Antibody Fv variants against a Knr4/Smi1-like protein

The site on this Knr4/Smi1-like domain-containing protein from Bacillales mixes glutamates, small polar side chains and backbone groups with a few hydrophobic residues, spread over helices and loops. A binder has to cover that surface while replacing the hydrogen bonds that its polar groups otherwise make with water.

Target sequence: MSRVTWLFTDGAIDEQVIIAVENSFGVRFPDDYRECIKKNNGGYPEPNIYDINDDEGGAVFDCLLSFTSKDANIEVVYELTSLPEGIIPFARDPFGGLICFNYCDTKDSPSVVFYDQESVNEDKVKLICESFSELIERLYSD

Starting Fv: VH: QVQLVQSGAEVKKPGASVKVSCKAFGYISKPSTLHWVRQAPGQGLEWVGWINPYSGFTNYAQKFQGRVTMTRDTSISTAYMELSRLRSDDTAVYYCARLNPDLNALDIWGQGTMVTVSS VL: DIQMTQSPSSVSASVGDRVTIACRASESILSVLNWYQQRPGKAPQLLIYAASSLHSGVPSRFSGSGSGTDFTLTINSLQPEDFATYYCQQAYTLTTTFGGGTKLEIK

Computed backbone of the complex, before any changes:
């Protein structure tokens, strides 16, 4: 992640904080995300723009969901959002969307999807890419 | 405060199945796994598995893989553990317990359900 | 799977004694270790989480220590209500495991 600067972080966190969240969700987070969140908990990336797919570009990666914040932490966001089975949020956009890991077909190599809360009668889950690192490598400036 | 209330004692013959329920009362502020732990008479605690009622994921101890099924009905805040092809050594008290996500520990336990398997 | 070994399996002690119970993991679990107390005929109760943090309402005569593979539970100045069975539990992996238990009996 040498190309991305993480701003306004909630500070470094220990691995056992991550393990507690993993146990609460019943998932194992991918190693690239785990290493990032240890240092950059709740951080805002710069650059922060990505394309969801060929038709939906210019989306904003707002911030990583915090493991330690009292307000909008990763566990509270998960509880308050009626996410499909196997979809675990890890970041948000500024307009109510969530960037999530998709565990529906895997226990340990989730793809990265966008959850569109405003979609109706359609698939609310849209594939972005195959890994956390791939998403971070795709971030650009406007 | 959160309470877990389990179904009553069961007596079963070998080869049958048993389904134990665990109903949650009170407010749960964060998603968390629900664990099942058993204890044979005079023996220690043995982890059976967990279910996450929000994600639908389950994880079973290898010993029980293929014989246990954990499910939930969120409309009535109830989880279930079904154990099939019962043997006499499945005689135990079966507990449900909530993982407290802030502590990463089982802080609320049901009262236990005695399952007796005898011919 | 991570195996948890408790020792001793039982101990006899008198009210007022100091007791130490050991728990060893087959591989490092950092400090992700919980202790439970089970009184006869009752469900287990959480005593200590994260190796050394007391759960709400647990008397200060209880303490936990250790990290990595070796952990201890210490009870200072035993009280009559402390005669129970004690279990450690690793919560480091999704497949959690318990120790075999240590029964604390009145001498």
């Amino acid at each position: 992640m040498s190309r991305v600067t993480w701003l306004f972080t909630d500070g470094a966190i220990d691995e056992q904080v991550i393990i507690a969240v993993e146990n609460s969700f019943g998932v194992r987070f991918p190693d690239d995300y785990r290493e990032c969140i240890k240092k950059n908990n709740g951080g805002y990336p710069e650059p922060n723009i990505y394309d969801i797919n060929d038709d939906e570009g210019g989306a904003v990666f707002d911030c990583l969901l915090s493991f330690t914040s009292k307000d909008a932490n990763i566990e509270v966001v998960y509880e308050l959002t009626s996410l499909p089975e196997g979809i675990i949020p890890f970041a948000r956009d500024p307009f109510g969307g969530l960037i999530c890991f998709n565990y529906c077909d895997t226990k340990d190599s989730p793809s990265v999807v966008f959850y569109d809360q405003e979609s109706v009668n359609e698939d609310k889950v849209k594939l972005i890419c195959e890994s956390f690192s791939e998403l971070i490598e795709r971030l650009y400036s406007d | 405060q959160v309470q877990l209330v389990q179904s009553g004692a069961e007596v079963k013959k070998p080869g049958a199945s048993v389904k134990v329920s665990c109903k949650a009362f009170g407010y749960i502020s964060k998603p968390s796994t629900l664990h099942w732990v058993r204890q044979a008479p005079g023996q220690g605690l043995e982890w059976v598995g967990w279910i996450n009622p929000y994600s639908g994921f389950t994880n079973y101890a290898q010993k029980f893989q293929g014989r246990v099924t954990m499910t939930r009905d969120t409309s009535i805040s109830t989880a279930y553990m079904e154990l099939s092809r019962l043997r006499s050594d499945d005689t135990a008290v079966y507990y449900c317990a909530r993982l407290n996500p802030d502590l990463n520990a089982l802080d609320i336990w049901g009262q236990g359900t005695m399952v007796t398997v005898s011919s | 799977d991570i195996q948890m070994t408790q020792s001793p399996s039982s101990v006899s002690a008198s009210v007022g004694d100091r007791v130490t119970i050991a728990c060893r993991a087959s591989e490092s679990i950092l400090s992700v270790l919980n202790w439970y107390q089970q009184r006869p005929g009752k469900a287990p109760q959480l005593l200590i989480y994260a190796a050394s943090s007391l759960h709400s309402g647990v008397p200060s005569r209880f303490s936990g220590s250790g990290s990595g593979t070796d952990f201890t539970l210490t009870i200072n100045s035993l009280q009559p209500e402390d005669f129970a069975t004690y279990y450690c539990q690793q919560a480091y992996t999704l497949t959690t495991t318990f120790g075999g238990g240590t029964k604390l009996e009145i001498k």

All structures and outcomes here are predictions, with no experimental measurements behind them. Binder residues are marked heavy or light and numbered sequentially along each chain; unmarked residues belong to the target. Each design is made from, and compared with, the best one so far, called the template.

1. Heavy P31V replaces a CDR-H1 proline that rests against the target's Glu79. Predicted affinity for the target improves, and this design becomes the template. The valine contacts Ser24, Phe25, Glu75 and Tyr78, while heavy Tyr27 and heavy Ser29 gain hydrogen bonds to Glu79. Removing the proline may let the loop settle better, outweighing losses that include the salt bridge from heavy Lys30 to Glu75.

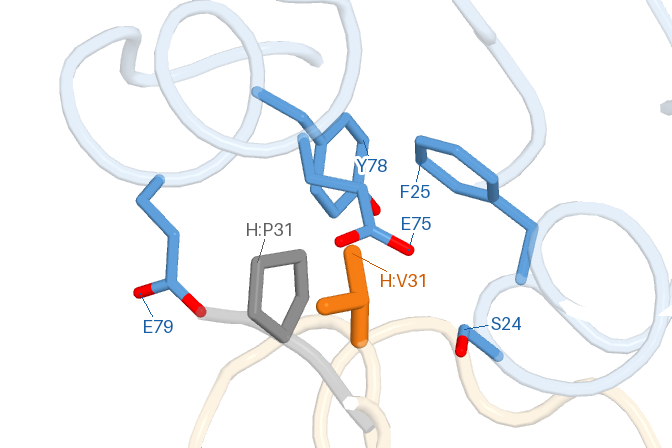
Heavy P31V beside Ser24, Phe25, Glu75, Tyr78 and Glu79, with the old side chain gray, the new one orange and target residues blue. Here and below, any dashes link polar atoms that lie close in one sampled model; a bond that most other predictions lack is treated as absent in the text.

2. Heavy N104R changes a CDR-H3 asparagine that lies against Ala20 and Asn23 and hydrogen-bonds to the latter. The variant is predicted to bind far more weakly than the template, which stays. No reliable pose emerges, so the new contacts are unknown; arginine may be too long for a space that suits a small amide.

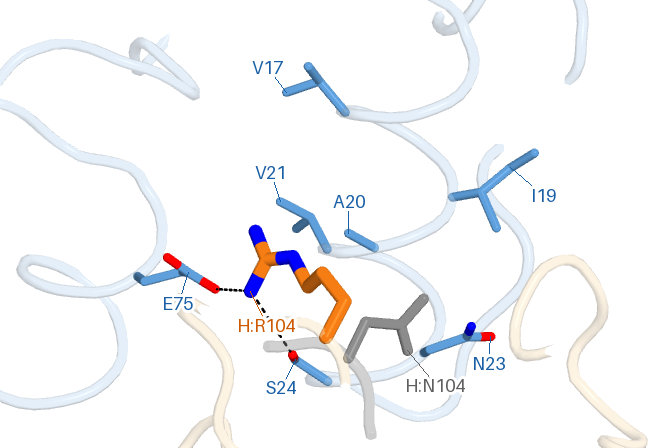
Heavy N104R with Ile19, Ala20, Asn23 and Ser24.

3. Heavy N104I puts a branched hydrocarbon in place of the same hydrogen-bonding partner of Asn23. Interaction with the target is expected to be strongly disfavoured, and the mutation is dropped. Again the complex cannot be placed with confidence. Isoleucine is close to asparagine in size, which suggests that the amide itself matters.

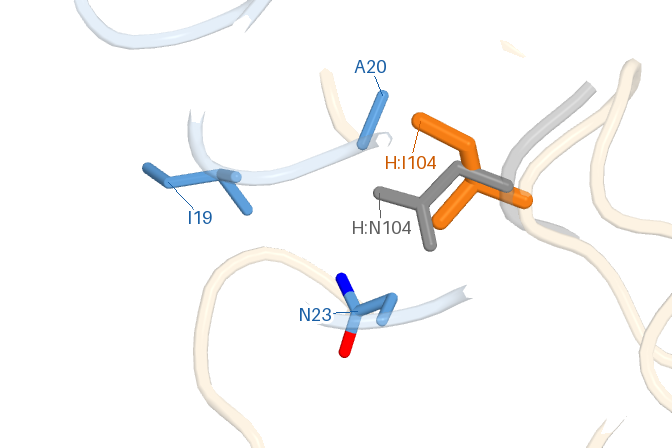
Heavy N104I with Ile19, Ala20 and Asn23.

4. Heavy N59W enlarges a CDR-H2 residue that only grazes Lys107. The modelled complex forms less readily, so the asparagine stays. Tryptophan does lie against Lys107, and the contacts do not explain the decline.

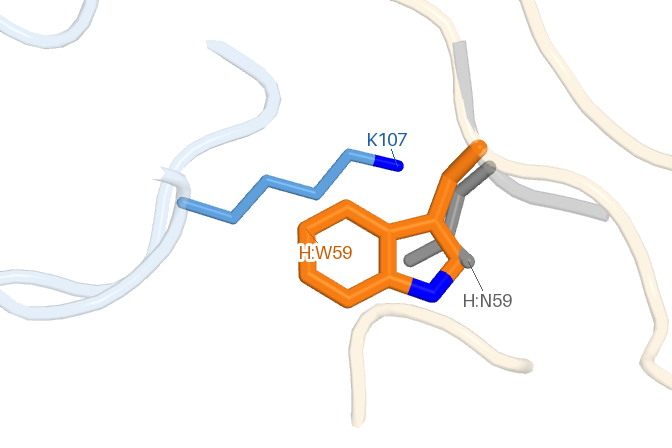
Heavy N59W beside Lys107.

5. Light A91D alters a CDR-L3 alanine whose backbone hydrogen-bonds to Asn23. Computed affinity improves, and the mutation is carried forward. Aspartate keeps that bond, while heavy Thr33 gains hydrogen bonds to the backbone of Asn23 and Ser24, and the backbone of light Ser31 gains one to Gln16. The benefit seems indirect, perhaps through the seating of neighbouring loops.

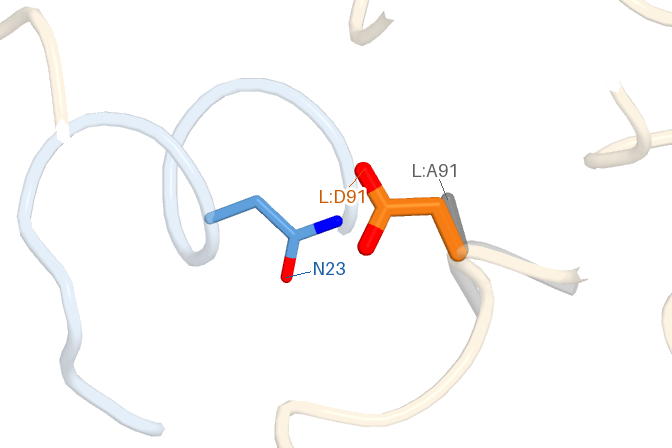
Light A91D beside Asn23.

6. Heavy V31P restores proline where valine touches Ser24, Phe25, Glu75 and Tyr78. Against the template, the variant is predicted to bind more weakly, and valine stays. Proline contacts Tyr78 and makes a backbone hydrogen bond to Ser24, but heavy Tyr27, heavy Ser29 and heavy Lys30 lose their hydrogen bonds to Glu79. In this template, the ring probably restricts the loop's approach to that glutamate.

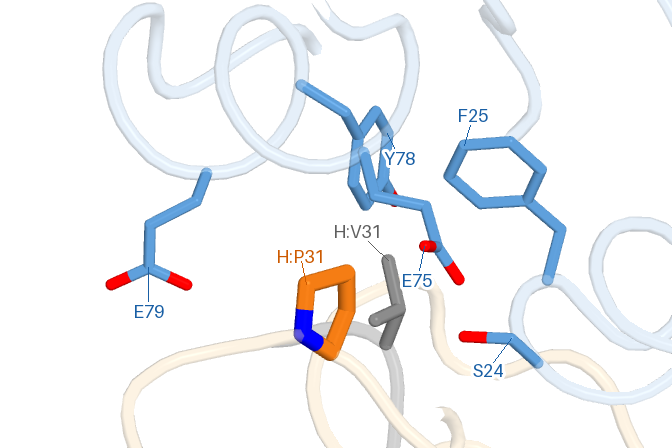
Heavy V31P with Ser24, Phe25, Glu75, Tyr78 and Glu79.

7. Heavy Y54K replaces a CDR-H2 tyrosine that contacts Tyr78 and Leu83 and hydrogen-bonds to the Leu83 backbone. Interaction is predicted to be favoured, making this the template. Lysine still lies along Tyr78 and hydrogen-bonds to the backbone of Tyr78, Glu79 and Thr81. Its ammonium group likely suits the carbonyls exposed where the helix ends. CDR-H1 also trades some hydrogen bonds to Glu79 for new ones to Ser24.

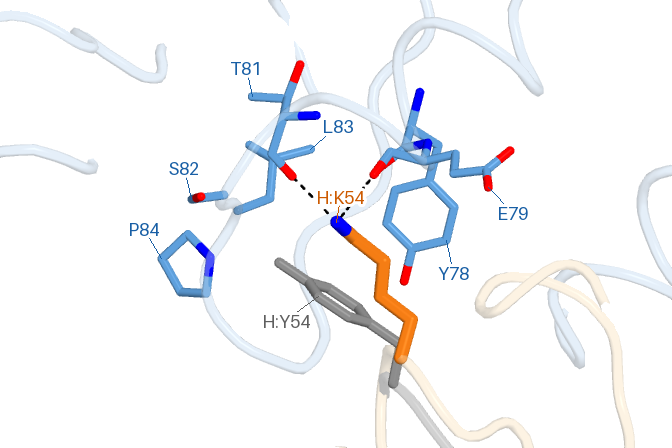
Heavy Y54K with Tyr78, Glu79, Thr81 and Leu83.

8. Heavy S32T adds a methyl group to a CDR-H1 serine in marginal contact with Ser24. The modelled complex forms about as readily, and the template is unchanged. Threonine sits against Ser24 and hydrogen-bonds to it, which may do little more than replace a bond to water.

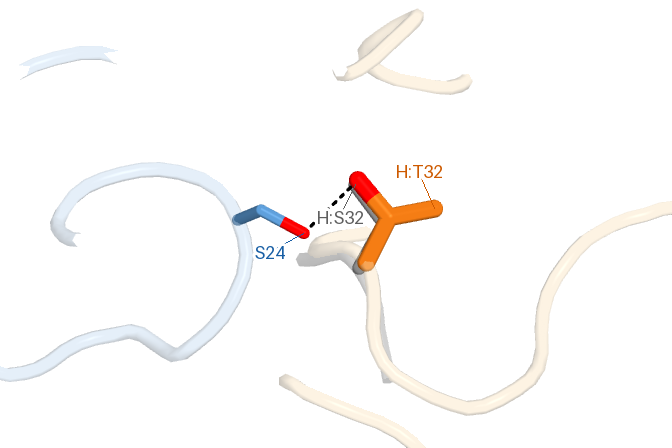
Heavy S32T beside Ser24.

9. Heavy S32G removes the side chain of that serine next to Ser24. Predicted affinity worsens, so the mutation is set aside. Glycine hardly reaches Ser24, and although heavy Pro101 now meets that residue, heavy Val31 loses its bond to Ser24 and its contact with Tyr78, and heavy Tyr27 its bond to Glu79. A more flexible loop is a plausible cause.

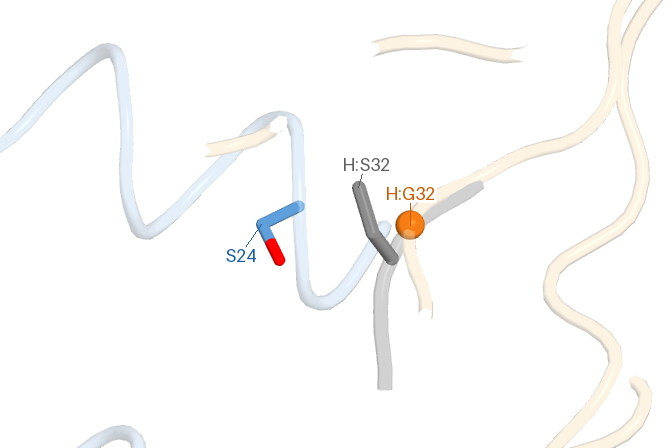
Heavy S32G beside Ser24.

10. Heavy S32T and heavy N52Q come together; the serine skims Ser24, and the CDR-H2 asparagine hydrogen-bonds to the backbone of Ser24 and Phe25. The variant is predicted to bind more tightly, and both mutations enter the template. Threonine rests on Ser24, while glutamine keeps the Ser24 backbone bond and lies against Phe25. Since heavy S32T alone makes little difference, the longer amide probably contributes, either by itself or together with threonine.

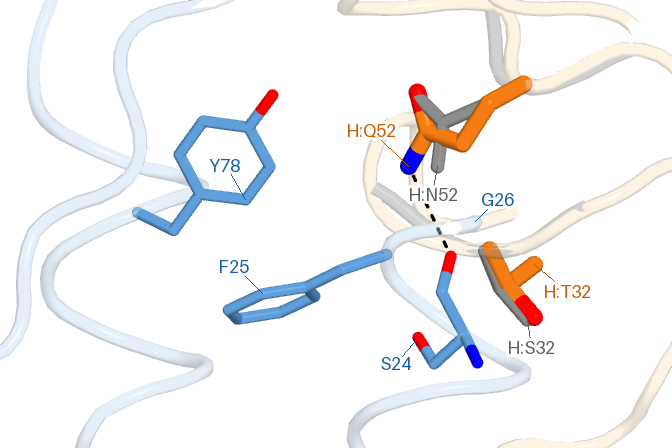
Heavy N52Q and heavy S32T with Ser24, Phe25, Gly26 and Tyr78.

11. Heavy N104M is paired with light L94W. The asparagine touches Ala20 and bonds to Asn23, and the CDR-L3 leucine covers Asn23, Gly26, Val27 and Arg28. Interaction is computed to be strongly disfavoured, and neither mutation is kept. Methionine contacts Ile19 and Ala20 without the Asn23 bond, and tryptophan exchanges Asn23 for Lys107. Light Leu30 also leaves Glu15, and light Val32 leaves Ile19. Loss of the amide would fit designs 2 and 3, but the two mutations' effects cannot be separated.

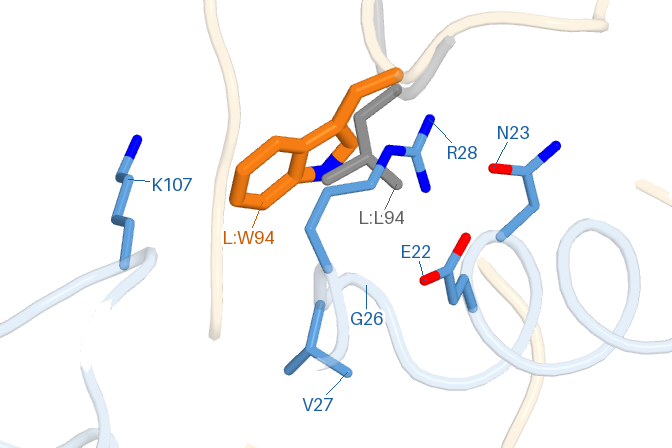
Light L94W with Asn23, Gly26, Val27, Arg28 and Lys107.

12. Heavy S55F replaces a CDR-H2 serine that brushes Phe25, Tyr78, Glu85 and Gly86. The complex is predicted to form less readily, and serine stays. Phenylalanine presses against all of these and Ile88, while light Leu94 loses Arg28. The ring may crowd the site or shield Glu85 from water at a cost.

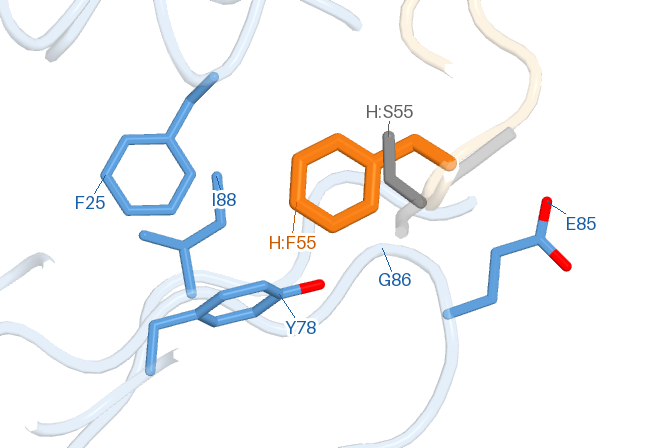
Heavy S55F with Phe25, Tyr78, Glu85, Gly86 and Ile88.

13. Heavy P101N changes a CDR-H3 proline at the fringe of Ala20, Ser24 and Glu75. Predicted affinity is roughly maintained, and the template stands. Asparagine hydrogen-bonds to Glu75, and CDR-H1 gains contacts with Glu79 and Phe25. Light-chain contacts with Gln16 and Arg28 are lost, so the changes may cancel.

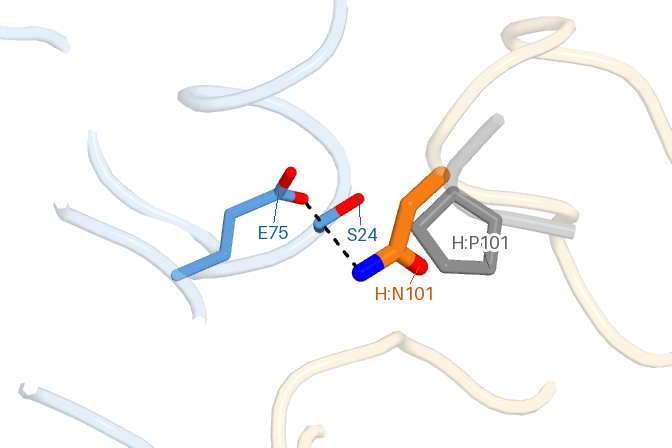
Heavy P101N with Ser24 and Glu75.

14. Heavy V31L and heavy L99I alter a valine now resting on Glu79 and a CDR-H3 leucine resting on Asn23. The variant is expected to bind more weakly than the template, and both mutations are dropped. Heavy Leu31 retains Glu79 and adds a backbone hydrogen bond to Ser24, whereas heavy Ile99 makes no lasting contact. Uncovering Asn23 could be the cost, though neither mutation is tested alone.

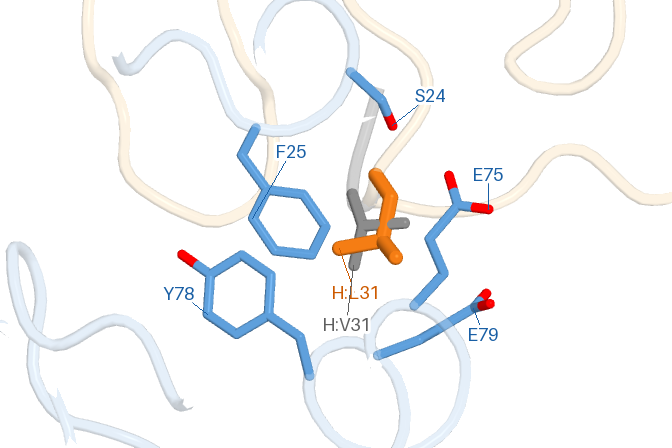
Heavy V31L with Ser24, Phe25, Glu75, Tyr78 and Glu79.

15. Light L30T shortens a CDR-L1 leucine that lies across Glu15 and Gln16. Modelled interaction is essentially unaffected, and leucine stays. Threonine hydrogen-bonds to Gln16, apparently an even exchange for the lost packing.

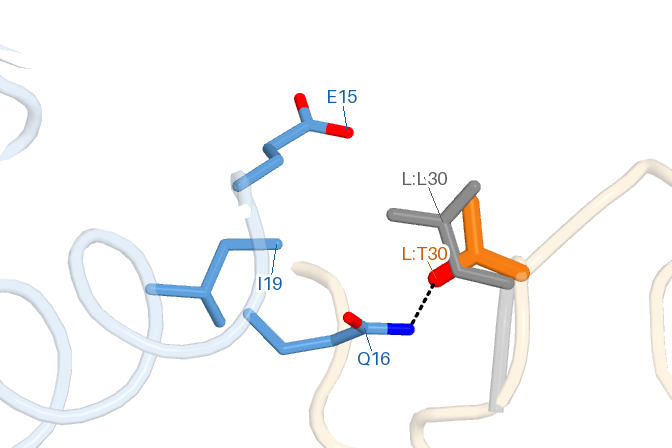
Light L30T with Glu15, Gln16 and Ile19.

16. Heavy V31P is made in the current template, where valine leans on Glu79. The complex is predicted to form about as readily, and valine is retained. Proline contacts Phe25, Tyr78 and Glu79, while light Leu30 loses Gln16. The contrast with design 6 may arise because some of the Glu79 hydrogen bonds that proline disrupts there are already absent here.

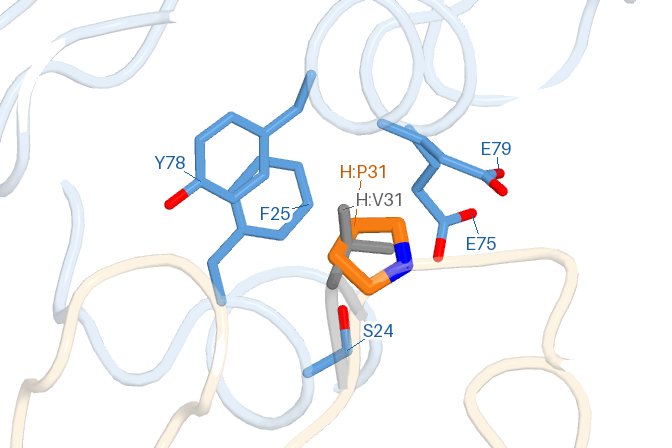
Heavy V31P among Ser24, Phe25, Glu75, Tyr78 and Glu79.

17. Light S31I replaces a CDR-L1 serine that scarcely meets Gln16. Computed affinity holds about level, and the template is unchanged. Isoleucine settles against Gln16 as light Leu30 and light Val32 lose it, so the contact seems merely to move between neighbours.

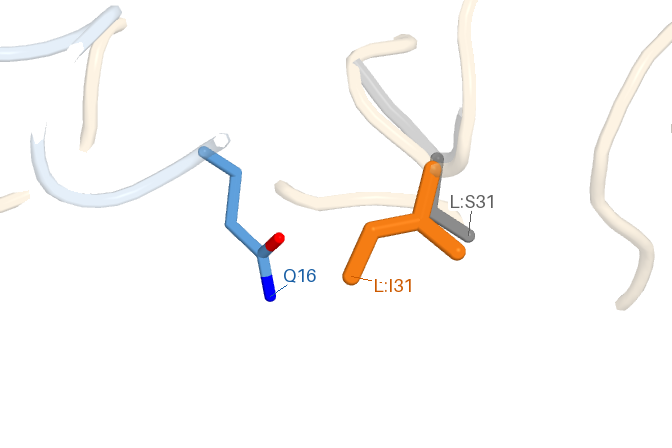
Light S31I beside Gln16.

The best overall is design 10, which carries heavy P31V, S32T, N52Q and Y54K together with light A91D. It is predicted to bind far better than the starting Fv, and its interface is modelled with confidence.

Final Fv: VH: QVQLVQSGAEVKKPGASVKVSCKAFGYISKVTTLHWVRQAPGQGLEWVGWIQPKSGFTNYAQKFQGRVTMTRDTSISTAYMELSRLRSDDTAVYYCARLNPDLNALDIWGQGTMVTVSS VL: DIQMTQSPSSVSASVGDRVTIACRASESILSVLNWYQQRPGKAPQLLIYAASSLHSGVPSRFSGSGSGTDFTLTINSLQPEDFATYYCQQDYTLTTTFGGGTKLEIK

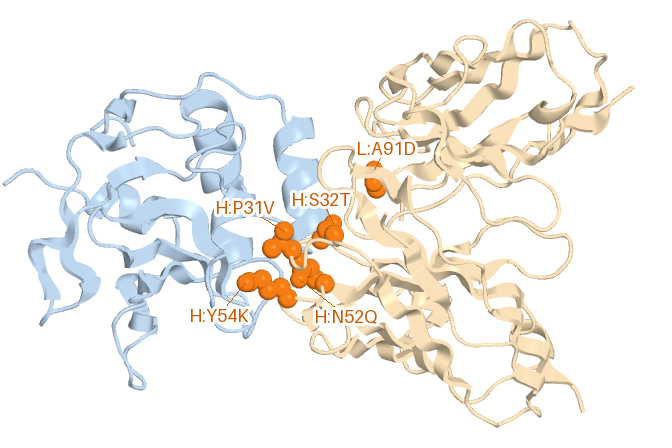
The whole final complex, with the target pale blue, the binder pale orange and side chains that differ from the start as orange spheres.

The predictions favour a binder that surrounds Asn23 and supplies hydrogen bonds to the target's backbone. At Asn23, that means a small amide at heavy 104, leucines at heavy 99 and light 94, and hydrogen bonds from heavy Thr33 and the backbone of light 91, where aspartate is preferred to alanine. Glutamine at heavy 52, paired with threonine at heavy 32, suits Ser24 and Phe25, and lysine at heavy 54 suits the helix end at Tyr78. Valine at heavy 31 matches or beats proline, depending on the template. Heavy Trp50, heavy Phe57, light Val32 and light Tyr92 add hydrophobic packing, and heavy Arg72 forms a salt bridge with Glu85, though none of these is varied. Light 30 and light 31 tolerate the substitutions tried.

The predictions argue most strongly against replacing heavy Asn104. They also disfavour glycine at heavy 32 and large aromatic rings at heavy 55 or heavy 59, even though those rings add contact with the target.